Designing a nanobody against a Sophophora glutaredoxin-like protein

The target is the glutaredoxin-like protein C5orf63 homolog, isoform X2, from Sophophora. Its site combines helical, loop and strand residues, and the binder is a 120-residue nanobody that reaches it with three loops, CDR1, CDR2 and CDR3.

Target sequence: MKLNILRYTELPPGHVLPILTLYTKEPCPLCDDLVAQLEDKFAGQFELKKVFIDKKENVRYLRLFRHDIPVLFFNGQFLCMHRLNEDALTERLAAFKNDMEASQMD

Starting nanobody: QVQLQESGGGLVQPGGSLRLSCAASGSIFFILFTGWYRQTPGNQRELVATIYRDGSKEYADSLKGRFTISRENAENTVYLQMNSLKPEDTAIYYCKYLVITRSGELSDYWGQGTQVTVSS

Predicted structure:
Amino acid sequence: MKLNILRYTELPPGHVLPILTLYTKEPCPLCDDLVAQLEDKFAGQFELKKVFIDKKENVRYLRLFRHDIPVLFFNGQFLCMHRLNEDALTERLAAFKNDMEASQMD
Amino acid sequence: QVQLQESGGGLVQPGGSLRLSCAASGSIFFILFTGWYRQTPGNQRELVATIYRDGSKEYADSLKGRFTISRENAENTVYLQMNSLKPEDTAIYYCKYLVITRSGELSDYWGQGTQVTVSS
């Protein structure tokens, strides 16, 4: 994978929270609903990066996602689109926490 | 796993036409874009045309409207219609798909390449 899409999703060394990258725009009621659900049920468990696909510098993402937002990635891996998949996010968060704990025990 | 199958290349006289096709199969969840590239010996692959998920298209400036990219979504197939072919269009043509696989991986895949030779 060599596309600029992943530049927003790479986890910095030593970072303790996973990065959720949300492709969104204003207005986007479905995107707002998804963010509200993230904050309601998963607060404190992630860092959110928003990519506003309707901005001029993001036209490449607009061409990819304009009909599918909200699109959500977890540390560079596709998670869900249109609506939040809570079960999938719960599984990814659990796996991330286990990996971080195993790393720290070394 | 994603597999691409290219066809439609061959030998053609200057001024002639060819239509390349590239069908994708395998564990594809989501196609983000498809495109055509070409390569001559000793050179890097260069972009010819791209069609994005929203249907917008992009062409290399040097084509001057001679080539048209299109797709058939029901068949996961992309086409390159090449008209008014010139000797400098001689190259191996590769299709490329950028996809999200069923496992969630964002990956690009390349076809095997098809030779196009324009010679009198």

Numbering is sequential along each chain, with no antibody scheme. The site includes target Leu62 to Asp68, Phe73, Gly76 to Phe78, and Met81. All structures and outcomes are computed rather than measured, with binding judged from each variant's predicted interface. Each mutant is built on and compared with the working design, the best so far, and every change is in the binder.

Mutant 1. With Phe30Tyr in CDR1 and Asp54Ser in CDR2, the complex is predicted to be far looser. Asp54 packs against target Arg63 and Arg66, with a backbone hydrogen bond to the former and a salt bridge to the latter. Uncharged serine only grazes Arg63 and His67, a plausible cause of the loss. However, Tyr30 also shifts from target Asp68 to Phe78, and binder Arg53 leaves target Leu64.

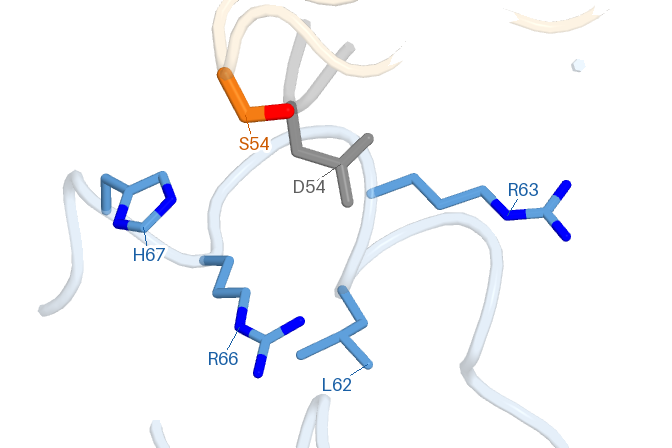
Asp54Ser near target Arg63, Arg66 and His67, with the old side chain gray, the new one orange and target residues blue. The close-ups each come from a single predicted structure, whose polar contacts are dashed; a bond that most other predictions lack is treated as absent in the text.

Mutant 2. Should the binder carry Leu32Val in CDR1 and Arg53Lys in CDR2, its affinity is expected to fall sharply. Leu32 rests on target Phe65, while Arg53 lies against target Leu64 and pairs with Asp68. Both replacements are shorter and may reach less well, but the mutant cannot be placed reliably, so its contacts are unknown.

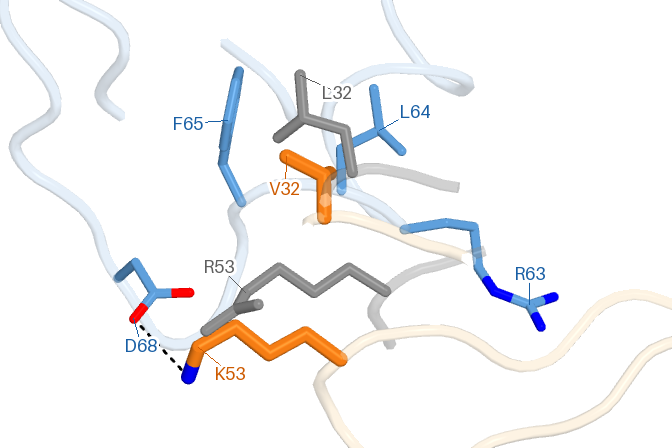
Leu32Val and Arg53Lys near target Leu64, Phe65 and Asp68.

Mutant 3. Modeling suggests that, upon Ile100Phe and Leu106Gly in CDR3, the binder loses much of its affinity. Ile100 sits against target Phe78, and Leu106 brushes target Leu6. A bulky ring could crowd the first contact and glycine could loosen the loop, though no dependable pose emerges to confirm either idea.

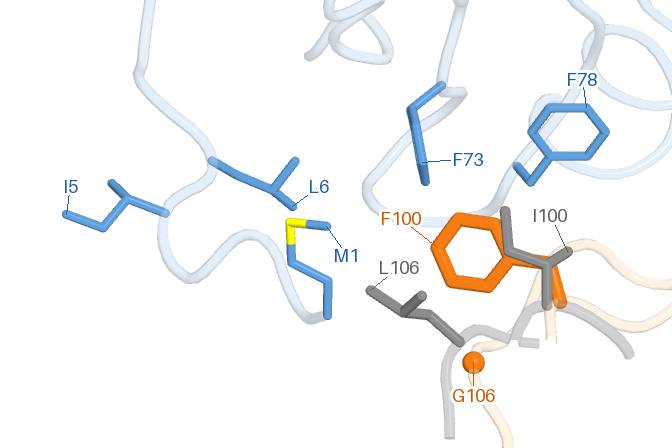
Ile100Phe and Leu106Gly near target Leu6, Phe73 and Phe78.

Mutant 4. The complex bearing Phe30Leu in CDR1 and Leu106Ile in CDR3 is predicted to be tighter. Leu30 keeps the phenylalanine's contact with target Met81 but gives up Asp68. Position 106 goes from skimming target Leu6 to packing against Phe73. That hydrophobic fit may help, although the two changes cannot be separated. Both enter the working design.

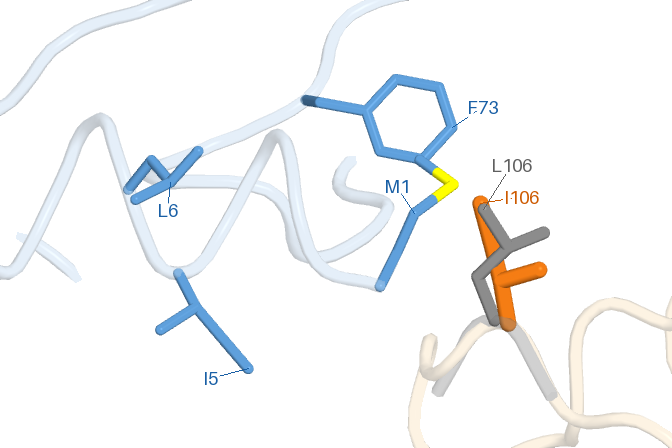
Leu106Ile near target Leu6 and Phe73.

Mutant 5. Should CDR2 carry Tyr52Phe and Arg53Lys, modeled affinity falls. Phe52 still lies against target Arg63, and Lys53 retains both the Leu64 contact and the Asp68 salt bridge. Binder Leu98 and Ile106 even pick up target Leu3 and Ile5, respectively. The contacts do not explain this loss.

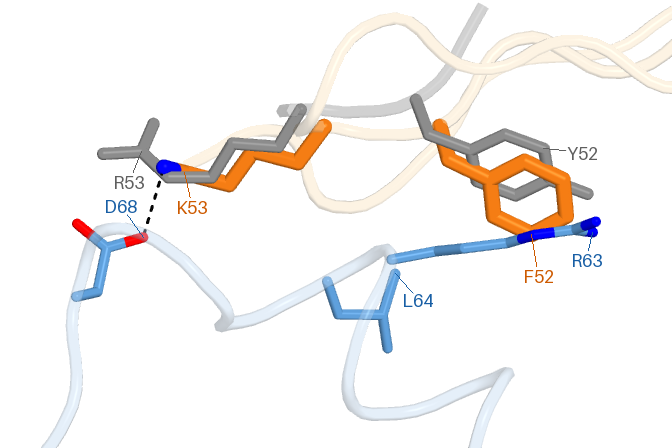
Tyr52Phe and Arg53Lys near target Arg63, Leu64 and Asp68.

Mutant 6. Upon Arg53Trp in CDR2 and Gly104Tyr in CDR3, the binder suffers a large drop in computed affinity. Tryptophan cannot replace the salt bridge from Arg53 to target Asp68. Tyrosine adds bulk where Gly104 hydrogen-bonds, backbone to backbone, with target Phe78. The mutant's placement is too uncertain to show which matters.

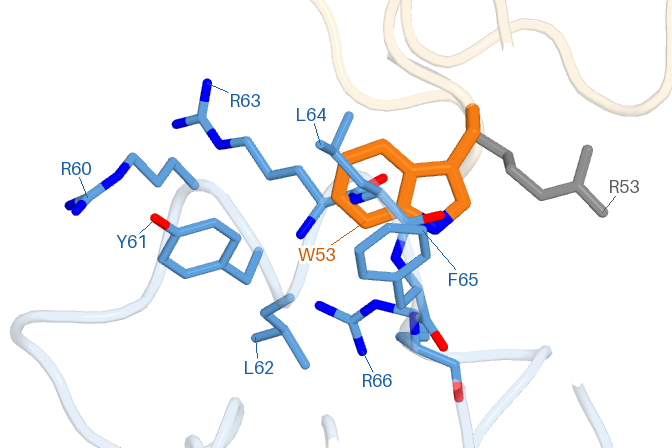
Arg53Trp, laid onto the earlier design's pose, near target Arg63, Leu64 and Phe65.

Mutant 7. With Phe33Ala and Thr34Met in CDR1, the predicted complex is tighter. Phe33 hardly reaches target Leu64, whereas Ala33 packs against target Met1. Neither residue at position 34 makes a lasting target contact. Binder Leu98 now settles onto Leu64, so removing the ring may make room for better packing. Both changes are kept.

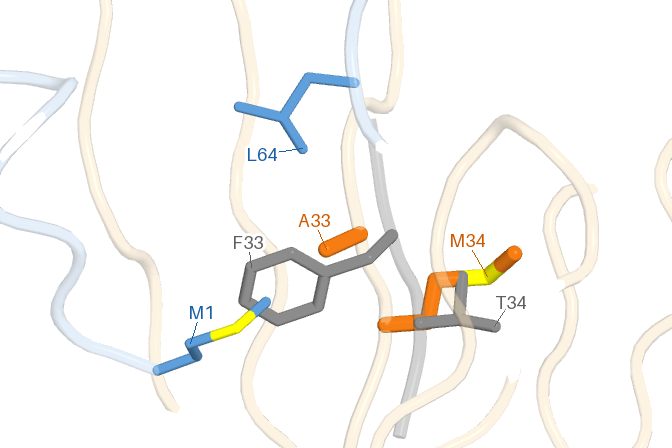
Phe33Ala and Thr34Met near target Met1 and Leu64.

Mutant 8. Should CDR3 carry Gly104Glu and Asp108Ser, affinity is expected to fall. Glu104 leans on target Phe78 and gains a salt bridge to Arg92, but the backbone hydrogen bond to Phe78 disappears. Ser108 loses faint contacts with target Met1 and Lys2, while binder Leu32 leaves Phe65 and Tyr52 leaves Met1. The new charge pair apparently cannot repay these losses.

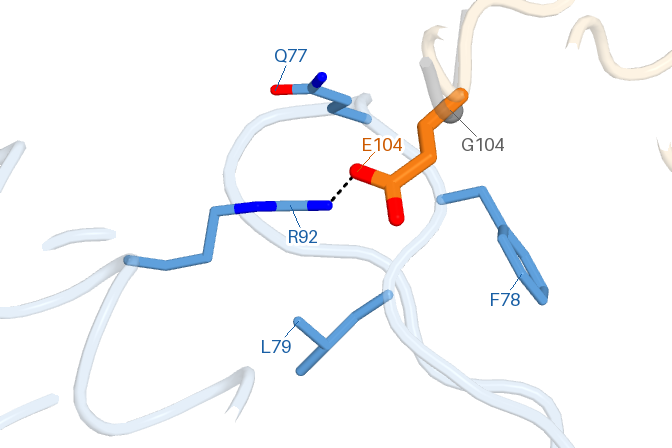
Gly104Glu near target Phe78 and Arg92.

Mutant 9. Modeling suggests that, upon Gly104Phe and Asp108Phe in CDR3, the binder roughly retains its affinity. Phe104 preserves the backbone bond to target Phe78 and adds packing there, so a large side chain can fit. Phe108 bonds to the backbone of target Met1 and contacts Leu3, while binder Tyr52 loses Met1. The added contacts bring no net gain, and the working design stands.

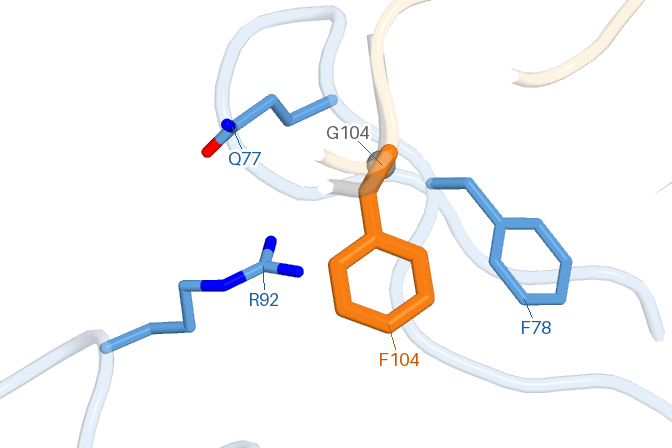
Gly104Phe near target Gln77, Phe78 and Arg92.

Mutant 10. The complex bearing Leu32Thr in CDR1 and Leu98Tyr in CDR3 is predicted to be much looser. In the working design, Leu32 covers target Leu64 and Phe65, and Leu98 also meets Leu64. Smaller, polar Thr32 keeps only Leu64, Tyr98 finds no stable contact, and binder Tyr52 again leaves Met1. This hydrophobic patch seems to prefer the leucines.

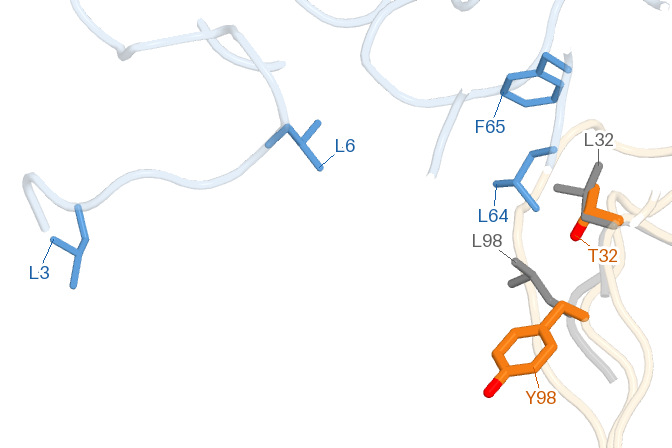
Leu32Thr and Leu98Tyr near target Leu64 and Phe65.

Mutant 11. Should CDR2 carry Tyr52Gly and Ser56Gly, expected affinity falls steeply. Tyr52 spans target Met1, Arg63 and Leu64, while Ser56 only brushes Arg63. The glycines remove that packing surface and probably make the loop floppier, but the model offers no trustworthy pose to examine.

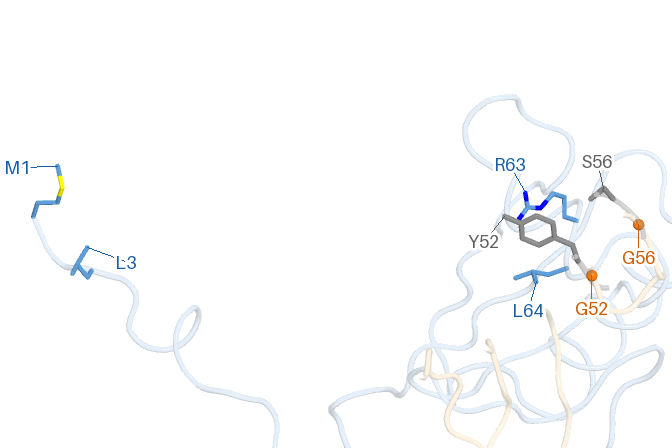
Tyr52Gly and Ser56Gly near target Met1, Arg63 and Leu64.

Mutant 12. Upon Glu58Asp in CDR2 and Glu105Tyr in CDR3, the binder gains predicted affinity. The shorter acid at 58 maintains the salt bridge to target Arg63. Glu105 scarcely meets target Gln77, whereas the broad tyrosine ring lies against Gly76 and Gln77, which may explain the gain even as binder Tyr52 loses Met1. Both changes join the working design.

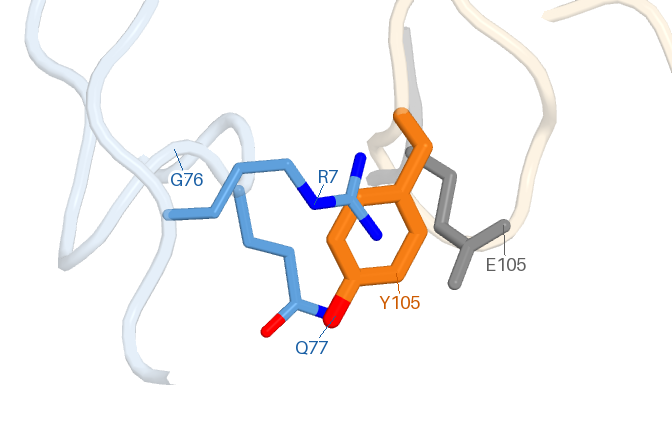
Glu105Tyr near target Gly76 and Gln77.

Mutant 13. With Leu32Glu in CDR1 and Leu98Met in CDR3, the modeled complex is far looser. Both leucines pack against target Leu64, and Leu32 also against Phe65. Burying a charge on this greasy surface would be costly, but methionine may contribute too, and no reliable binding arrangement is found.

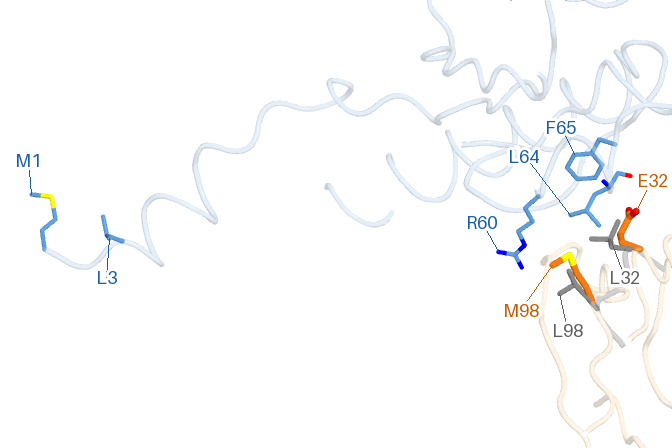
Leu32Glu and Leu98Met near target Leu64 and Phe65.

Mutant 14. Should the binder carry Tyr52Phe in CDR2 and Asp108Asn in CDR3, its affinity is expected to hold about steady. Either ring at 52 packs against target Arg63, and neither residue at 108 engages the target consistently. The tyrosine hydroxyl thus seems dispensable, which casts suspicion on Arg53Lys in mutant 5. Neither change is kept.

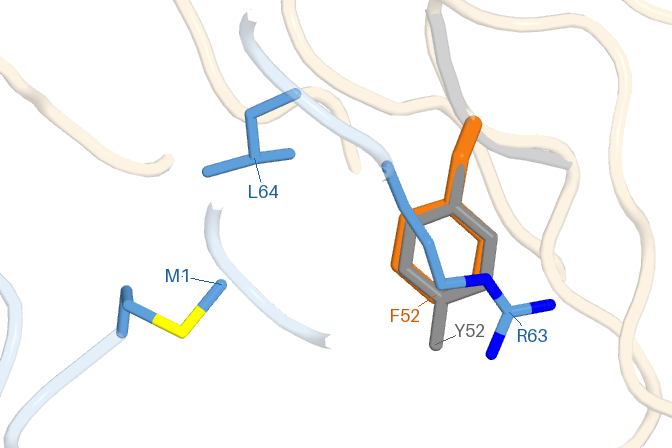
Tyr52Phe near target Arg63 and Leu64.

Mutant 15. Modeling suggests that, upon Tyr105Ser and Asp108Ile in CDR3, the binder loses affinity. Serine gives up the ring's packing on target Gly76 and Gln77, leaving only a glancing contact with Gln77. Position 108 has no persistent target contact before or after, so the missing ring is the likelier cause.

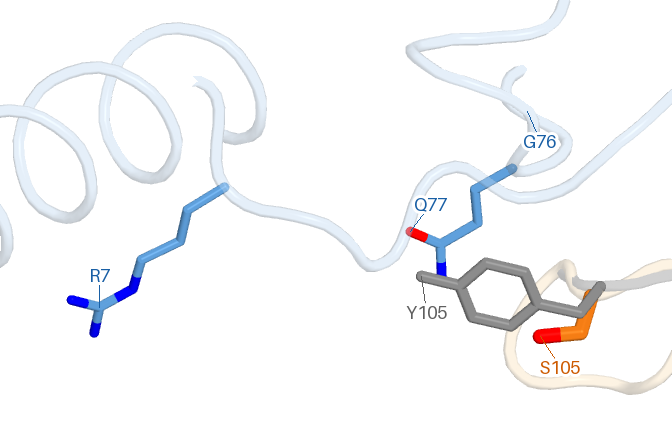
Tyr105Ser near target Gly76 and Gln77.

Mutant 16. The complex bearing Arg102Glu and Gly104Leu in CDR3 is predicted to be about as tight as with the working design. Position 102 lacks a steady target contact with either charge. Leu104 adds packing against target Gln77 and Phe78 and keeps the backbone bond to Phe78. As in mutant 9, that bond survives and extra bulk brings no evident benefit, so the changes are set aside.

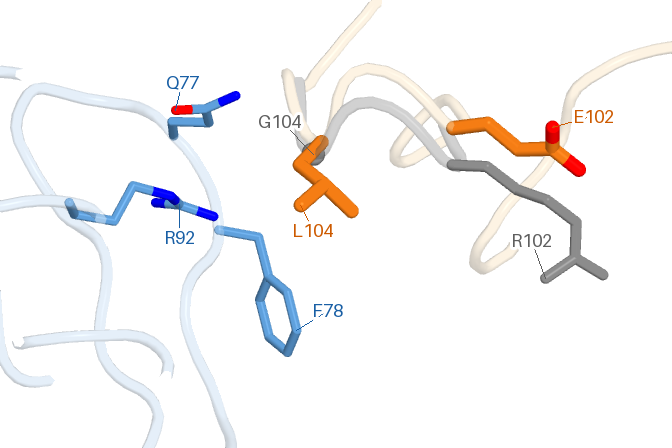
Arg102Glu and Gly104Leu near target Gln77, Phe78 and Arg92.

The best design overall is mutant 12, which carries Phe30Leu, Phe33Ala, Thr34Met, Glu58Asp, Glu105Tyr and Leu106Ile. It is predicted to bind far better than the starting nanobody, and its interface is modeled with confidence.

Final nanobody: QVQLQESGGGLVQPGGSLRLSCAASGSIFLILAMGWYRQTPGNQRELVATIYRDGSKDYADSLKGRFTISRENAENTVYLQMNSLKPEDTAIYYCKYLVITRSGYISDYWGQGTQVTVSS

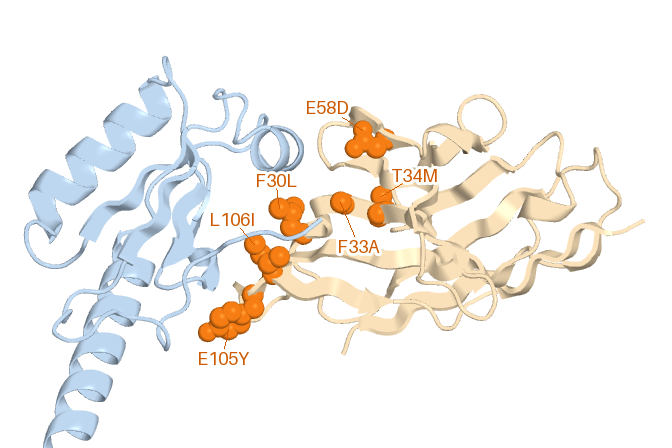
The final complex, with the target pale blue, the binder pale orange and side chains that differ from the start as orange spheres.

Because the changes come in pairs, single-position preferences remain inferences. Around the target's helix and adjoining loop, the predictions favor complementary charges: acids at binder positions 54 and 58 for target Arg66 and Arg63, and arginine at 53 for target Asp68. They also favor an aromatic ring at 52 against Arg63, and leucines at 32 and 98 over the Leu64 and Phe65 patch.

Along the target's strands, the favored design places Phe29 and Ile100 against target Phe78, Ile106 against Phe73, and Tyr105 over Gly76 and Gln77. Binder Ser103 hydrogen-bonds to Gln77, and position 104 pairs with the Phe78 backbone, which glycine, leucine and phenylalanine all permit. Positions 102 and 108 appear more forgiving.

The predictions argue against shortening or adding polarity to Leu32, removing the rings at 52 or 105, replacing Arg53 or Asp54, and trading the backbone bond at 104 for a new salt bridge.